# Mutating a nanobody against ABC-three component system middle component 7

The target is ABC-three component system middle component 7 from Bacillota, possibly a single domain of it.

Target sequence: MKLPNKVTPFKESIIAKFVPVLDKLRSESLSPSELYKAVKTKVNGISEFMEILVCLFLLEKIELAEHEEVIQYVKDDKE

Starting nanobody (the binder), numbered sequentially along the chain: QVQLQESGGGLVQAGGSLRLSCKASGITISPLFMTWYRQAPGKERELVALIFGEGLTLTVDSVKGRFTISRDNVQNTVYLEMNNLKPEDTAVYYCNAASSAERKRYWGQGTQVTVSS

Predicted structure:
């Protein structure tokens, strides 16, 4: 995956922060601002949160729910 | 071939306004995660604003209330309206499109914004 030139310092830190964002979305689909409020204490500011969103979208772990203007978790294994 | 082309940058006095445009070709922007980044000399590129869907937007605190991101899906263009510009907003501004379908980010060449005091 393409990231900033010096990716190593970010790998483990930012990946660990994917978990609380995804855990919240597994329980409830939310708008970006609602999601940020729910995970605000788990991320280092809104800029990091926005980068997490882009990363999760590229990994196909989140998507936009049509007609509701919320982000939802992408389930790919069960039902 | 996917291309993003920024325009609208320039030199402006502090307190002034500019509207940046990012026109996309070769890809439809409506399903994409669109962002603006900026890079000041000697600094790392930083995220400024994102838009997802029709009106889901976020901006970083340093530009909150001054910058507005929007899109026009008919013209396949994303905008960054910048008001009350400050010298610290001086940077090259880059448009970025994130496509989960292609698992790829596309970058424009950037447009220079220079705010004089």
């Amino acid at each position: 995956m393409k990231l900033p030139n010096k990716v190593t310092p970010f790998k483990e830190s930012i990946i660990a922060k994917f978990v609380p964002v995804l855990d919240k979305l597994r329980s409830e689909s939310l708008s970006p601002s609602e999601l940020y409020k729910a995970v605000k204490t788990k991320v280092n500011g809104i800029s990091e949160f926005m980068e997490i969103l882009v990363c999760l979208f590229l990994l196909e772990k989140i998507e936009l729910a049509e007609h509701e203007e919320v982000i939802q978790y992408v389930k790919d294994d069960k039902e | 071939q996917v291309q993003l082309q920024e325009s609208g940058g320039g030199l402006v006095q502090a307190g002034g306004s500019l509207r940046l445009s990012c026109k996309a070709s070769g890809i439809t922007i409506s399903p994409l995660f669109m962002t603006w980044y900026r890079q000041a000399p000697g600094k790392e590129r930083e995220l400024v604003a994102l838009i997802f869907g029709e009106g889901l937007t976020l901006t970083v605190d340093s530009v909150k209330g001054r910058f507005t991101i929007s899109r026009d899906n008919v013209q396949n263009t994303v905008y960054l309206e910048m008001n009350n510009l400050k010298p610290e907003d001086t940077a090259v501004y880059y448009c970025n499109a994130a496509s989960s379908a292609e698992r790829k980010r596309y970058w424009g060449q950037g447009t220079q914004v220079t705010v004089s005091s």

All structures and effects on binding described here come from computation rather than experiment.

1. E54->M, in the binder's CDR2, is predicted to leave binding about the same. Neither glutamate nor methionine holds a steady contact with the target, which probably explains why removing the charge matters little. The starting design remains the parent sequence.

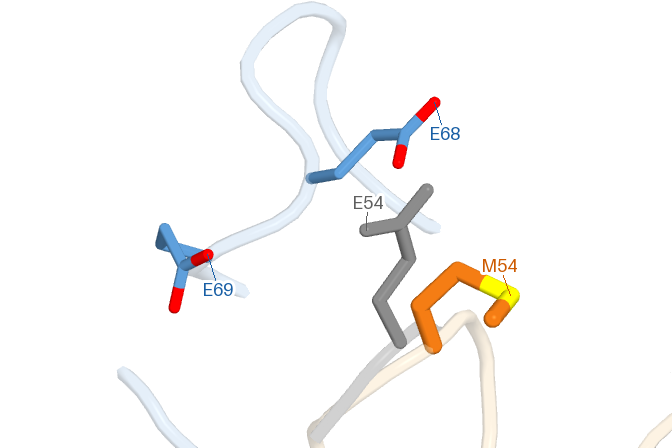
E54->M is shown with target E68 and E69, with the old side chain gray, the new one orange and target residues blue. Dashes in these pictures mark polar contacts in a single prediction; the text counts only contacts that most of the models share.

2. L56->N, also in CDR2, is expected to enhance affinity. Leucine lies against target P32, L64 and E69. Asparagine keeps the P32 contact and hydrogen-bonds to the backbone of target E68, suggesting that a small amide suits this polar edge. Nearby, binder F52 shifts from target F57 and E63 toward P32. This variant becomes the parent sequence.

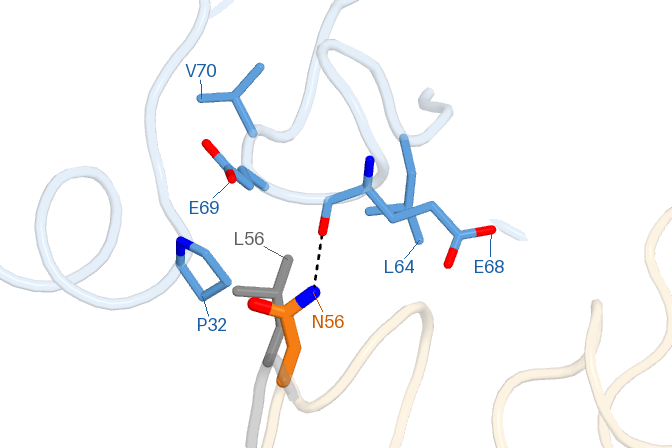
L56->N is shown with target P32, L64, E68 and E69.

3. With K104->E in CDR3, the binder is predicted to bind more weakly. Both side chains only graze target L58, so direct contacts do not explain the loss, although reversing the charge may be unfavorable near the target's many glutamates. K104 stays.

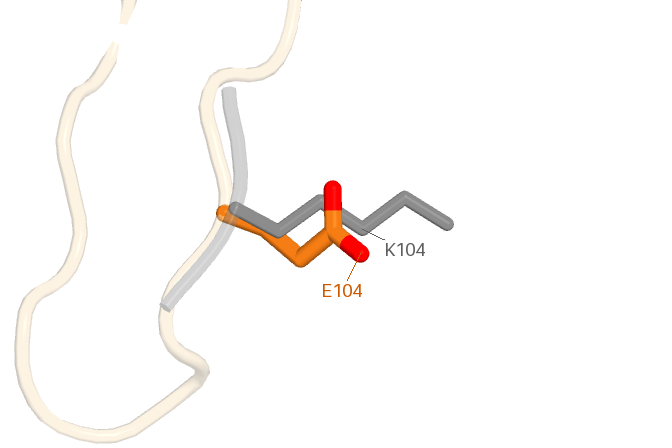
K104->E is shown with no target residue close enough to draw.

4. The CDR3 mutation S99->F is expected to hurt. Like serine, phenylalanine hardly reaches target L58, so the ring adds bulk without finding a partner. CDR2 gains hydrogen bonds to target E69 while binder L50 loses target V54, and these shifts offer no clear explanation. Serine is retained.

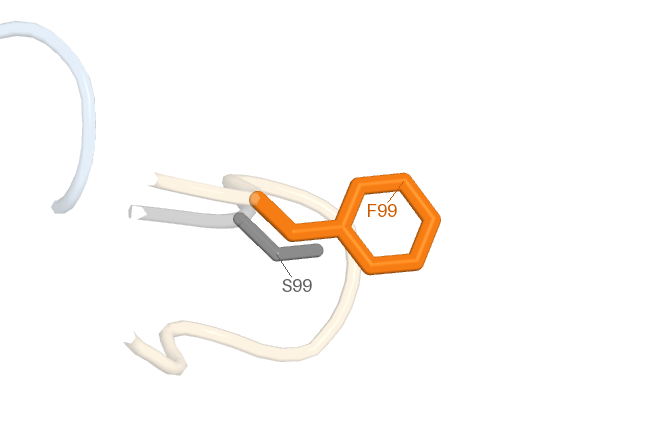
S99->F is shown with no target residue within drawing range.

5. F52->Y, in CDR2, is predicted to impair binding severely. Either ring rests against target P32, L64 and I71, and the added hydroxyl finds no hydrogen-bond partner. An unsatisfied polar group among these nonpolar residues may be costly in this pose. The mutation is dropped.

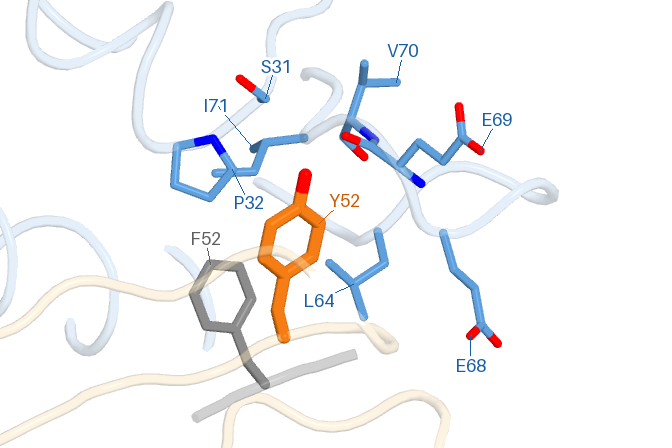
F52->Y is shown with target P32, L64, E69 and I71.

6. The R105->Y variant, altered in CDR3, is expected to be a weaker binder. Arginine touches target L58, whereas tyrosine also reaches target P9 and V54. The broader contact brings no benefit, perhaps because it comes at the price of a positive charge near an acidic surface. R105 stays.

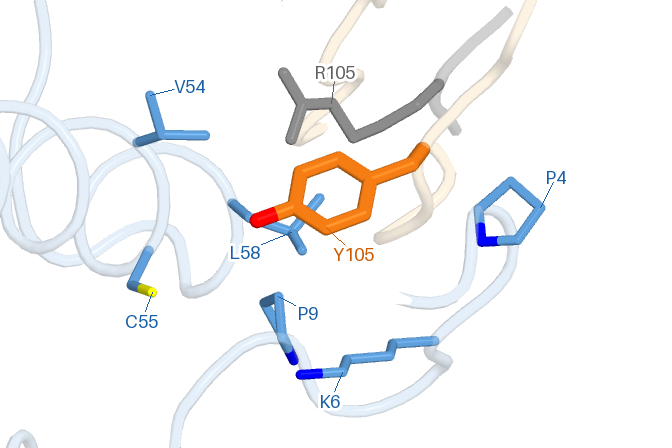
R105->Y is shown with target P9, V54 and L58.

7. F33->N, in CDR1, is expected to reduce affinity sharply. Phenylalanine covers a hydrophobic helical patch formed by target L53, V54 and F57, while asparagine only brushes F57. Binder L47, L50 and L58 also lose contacts along that helix. A short polar side chain appears unable to cover the patch, and the variant is set aside.

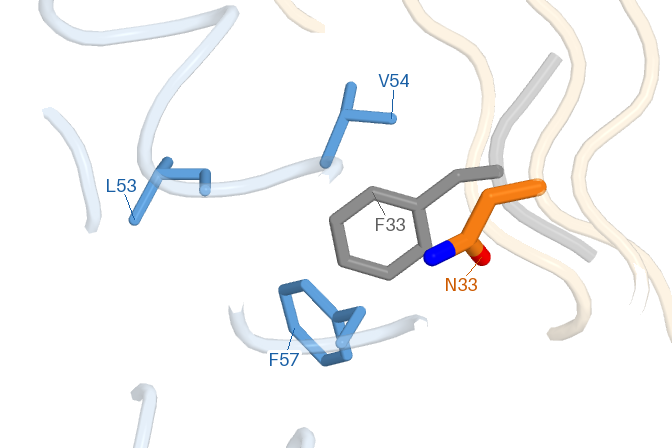
F33->N is shown with target L53, V54 and F57.

8. After L58->N in the binder's CDR2, the variant is predicted to bind far more weakly. Leucine sits against target F49 and M50. The asparagine variant cannot be placed reliably on the target, so its contacts are unknown, but the result suggests that this leucine is a hydrophobic anchor. It is kept.

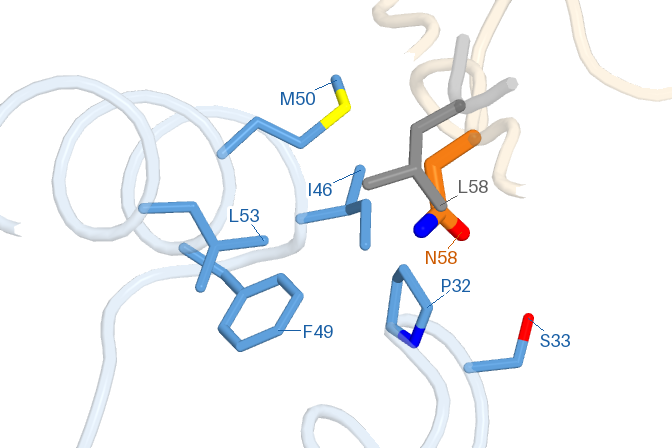
L58->N is shown with target P32, I46, F49 and M50.

9. F33->I is predicted to improve binding. Isoleucine gives up target L53 but holds V54 and F57, while binder F52 regains target F57 and E63 and binder L58 regains target P32. Together with the asparagine result, this suggests that position 33 needs a hydrophobic side chain, and that a compact one lets its neighbors settle better. The parent sequence now carries L56->N/F33->I.

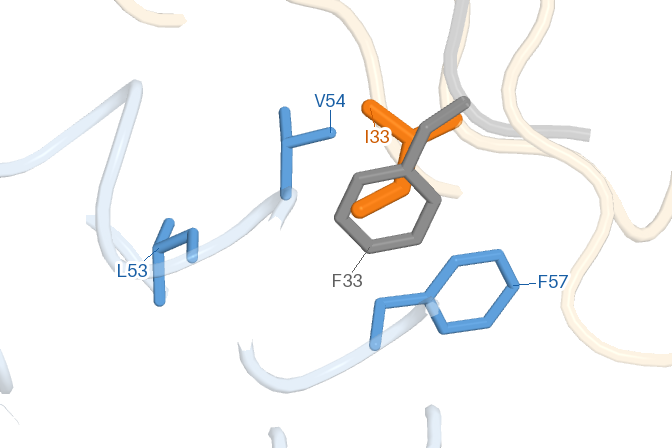
F33->I is shown with target L53, V54 and F57.

10. E54->K is expected to have no appreciable effect on affinity. In the current parent sequence, the backbone of binder E54 hydrogen-bonds to target E69. Lysine makes no lasting contact, while binder R105 gains a salt bridge to target E51. As with methionine, a side chain that stays clear of the target seems to be tolerated. E54 remains.

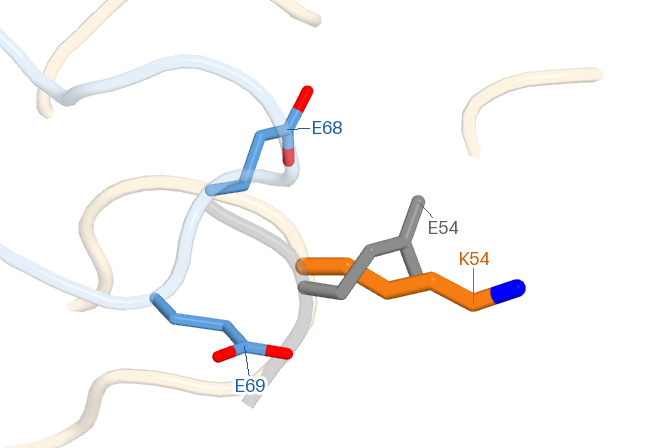
E54->K is shown with target E68 and E69.

11. The E54->Y variant is predicted to bind more weakly. The backbone hydrogen bond to target E69 gives way to a ring contact with target L64. Binder F52 moves from target F57 and E63 toward P32, and binder L58 loses target I46. Tyrosine may therefore gain its contact by displacing more useful ones, and it is not adopted.

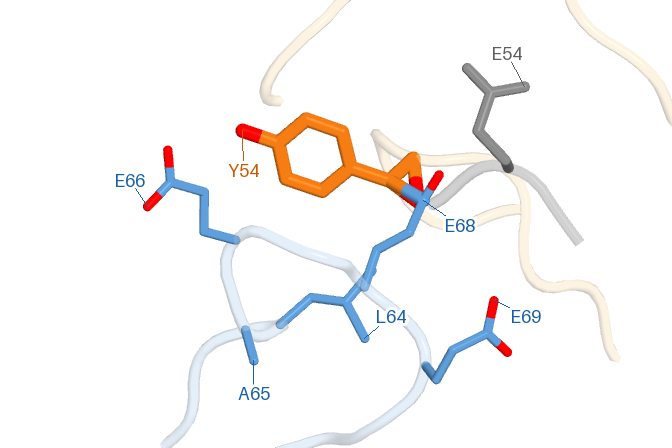
E54->Y is shown with target L64, E66 and E69.

12. F52->Y, now made alongside I33, is predicted to leave binding essentially unchanged. Both rings contact target F57, E63, L64 and I71, and this time the tyrosine hydrogen-bonds to the backbone of L64. That bond may offset the cost of burying a hydroxyl, which went unpaid in variant 5. The same mutation can thus behave differently in different backgrounds. The parent sequence keeps F52.

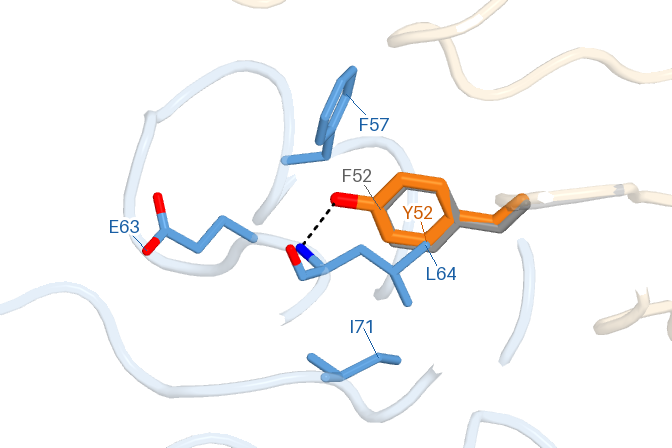
F52->Y is shown with target F57, E63, L64 and I71.

13. S100->R, in CDR3, is expected neither to help nor to hurt. Arginine preserves serine's contact with target F57, reaches target E60 and forms a salt bridge with target E63. However, binder F52 loses its own contact with E63, so the gain and loss may cancel. S100 stays.

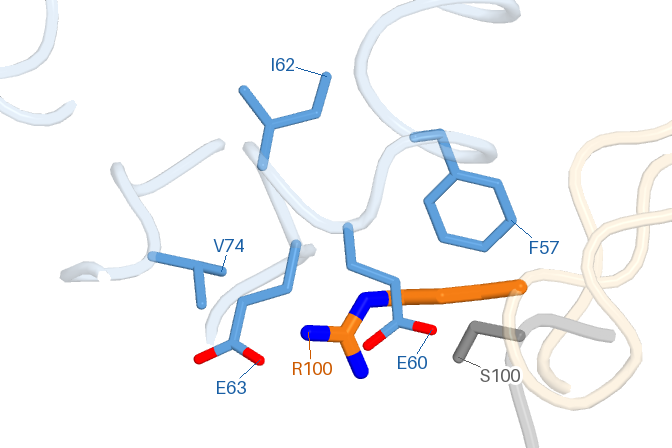
S100->R is shown with target F57, E60 and E63.

14. The CDR2 variant T59->I is predicted to bind about as tightly as the parent sequence. Threonine and isoleucine both just skim target I46 and M50, so the extra hydrophobicity probably has little to act on. Binder V60 loses touch with target S47 at no evident cost. The mutation is not carried forward.

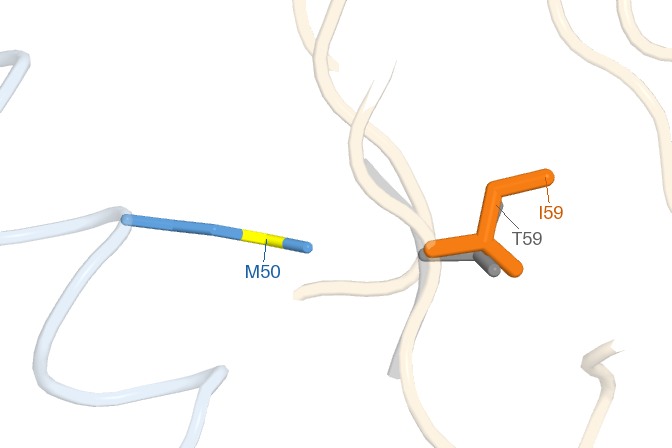
T59->I is shown with target M50.

15. L58->I in the binder is predicted to impair binding. Leucine here fits among target P32, S33, I46, F49 and M50, and isoleucine keeps all of these except S33. Because the two are similar in size and hydrophobicity, the loss points to shape: branching closer to the backbone may fit this pocket less well. Leucine stays.

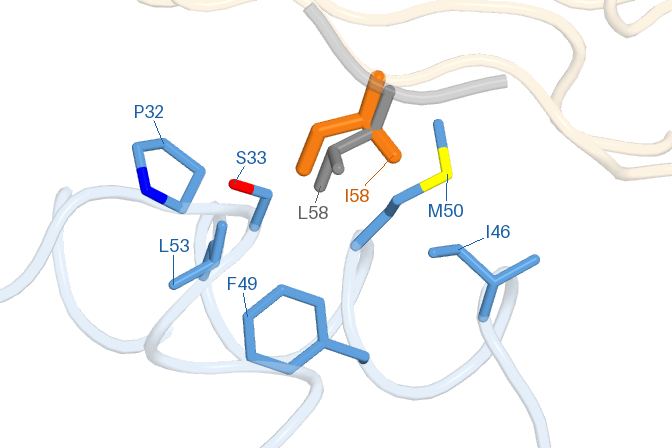
L58->I is shown with target P32, S33, I46, F49 and M50.

16. E54->R is expected to reduce affinity. In place of the backbone hydrogen bond to target E69, arginine contacts target L64 and E66 and hydrogen-bonds to the E66 backbone. As with tyrosine, binder F52 loses target F57 and E63, and binder L58 loses target I46. Since lysine is tolerated, the likely problem is this rearrangement rather than the positive charge. E54 is retained.

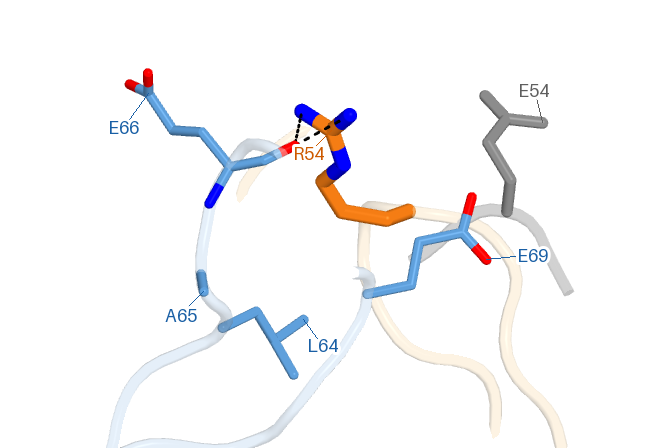
E54->R is shown with target L64, E66 and E69.

17. The F52->W variant is expected to be a stronger binder. Tryptophan keeps phenylalanine's contacts with target F57, E63, L64 and I71 and extends to target I62. Its larger, mostly nonpolar ring probably fills more of the space where the helix meets the strands. This variant becomes the parent sequence.

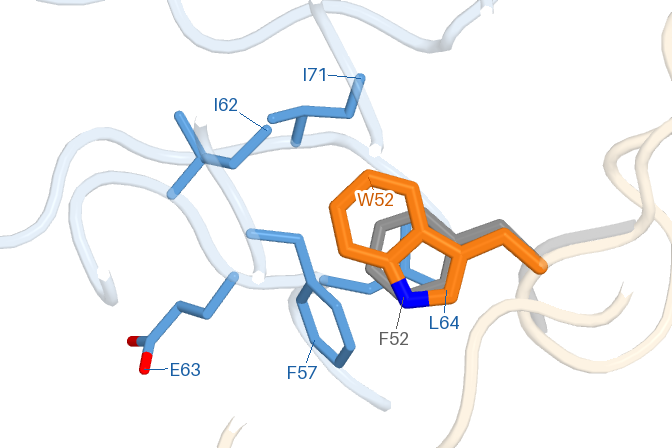
F52->W is shown with target F57, I62, E63, L64 and I71.

18. For K104->Y, the predicted affinity is about the same. Tyrosine, like lysine, makes only glancing contact with target L58. A positive charge thus seems dispensable here, and the earlier loss with glutamate may reflect the negative charge it introduces. The parent sequence is unchanged.

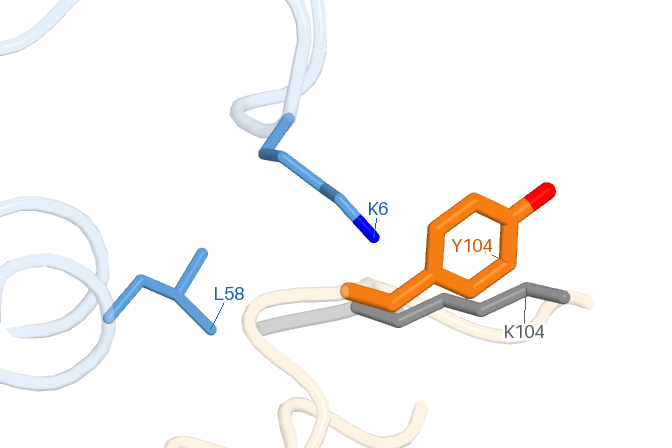
K104->Y is shown with target K6 and L58.

The best design is variant 17, which carries F33->I/F52->W/L56->N. It is predicted to bind far more tightly than the starting nanobody, and its interface is modelled with confidence.

Final sequence: QVQLQESGGGLVQAGGSLRLSCKASGITISPLIMTWYRQAPGKERELVALIWGEGNTLTVDSVKGRFTISRDNVQNTVYLEMNNLKPEDTAVYYCNAASSAERKRYWGQGTQVTVSS

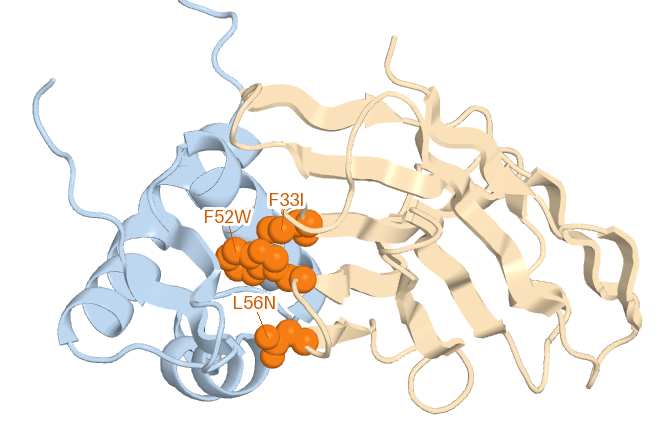
The final complex is shown with the target pale blue, the binder pale orange and the side chains that differ from the start as orange spheres.

Against this target, the predictions favor a well-fitted hydrophobic center with polar contacts around it. Binder positions 33, 52 and 58 appear to carry the interface. Position 33 favors compact, nonpolar isoleucine against target V54 and F57. Position 52 favors tryptophan, spanning target F57 and the strand residues from I62 to L64 and I71. Position 58 favors leucine against target P32, I46, F49 and M50. At the edge, position 56 favors asparagine, which in the final model hydrogen-bonds to target E69.

Several supporting contacts persist without having been tested by mutation. Binder L47 and L50 lie against target M50, binder Y37 hydrogen-bonds to target E51, and binder R103 forms a salt bridge with target E60.

The predictions disfavor asparagine at binder positions 33 and 58, isoleucine at 58, and a hydroxyl without a partner at 52. They also disfavor tyrosine or arginine at 54, phenylalanine at 99, glutamate at 104 and tyrosine in place of R105. Added contacts at the rim are not enough in themselves to raise predicted affinity, and they appear costly when they disturb the hydrophobic center.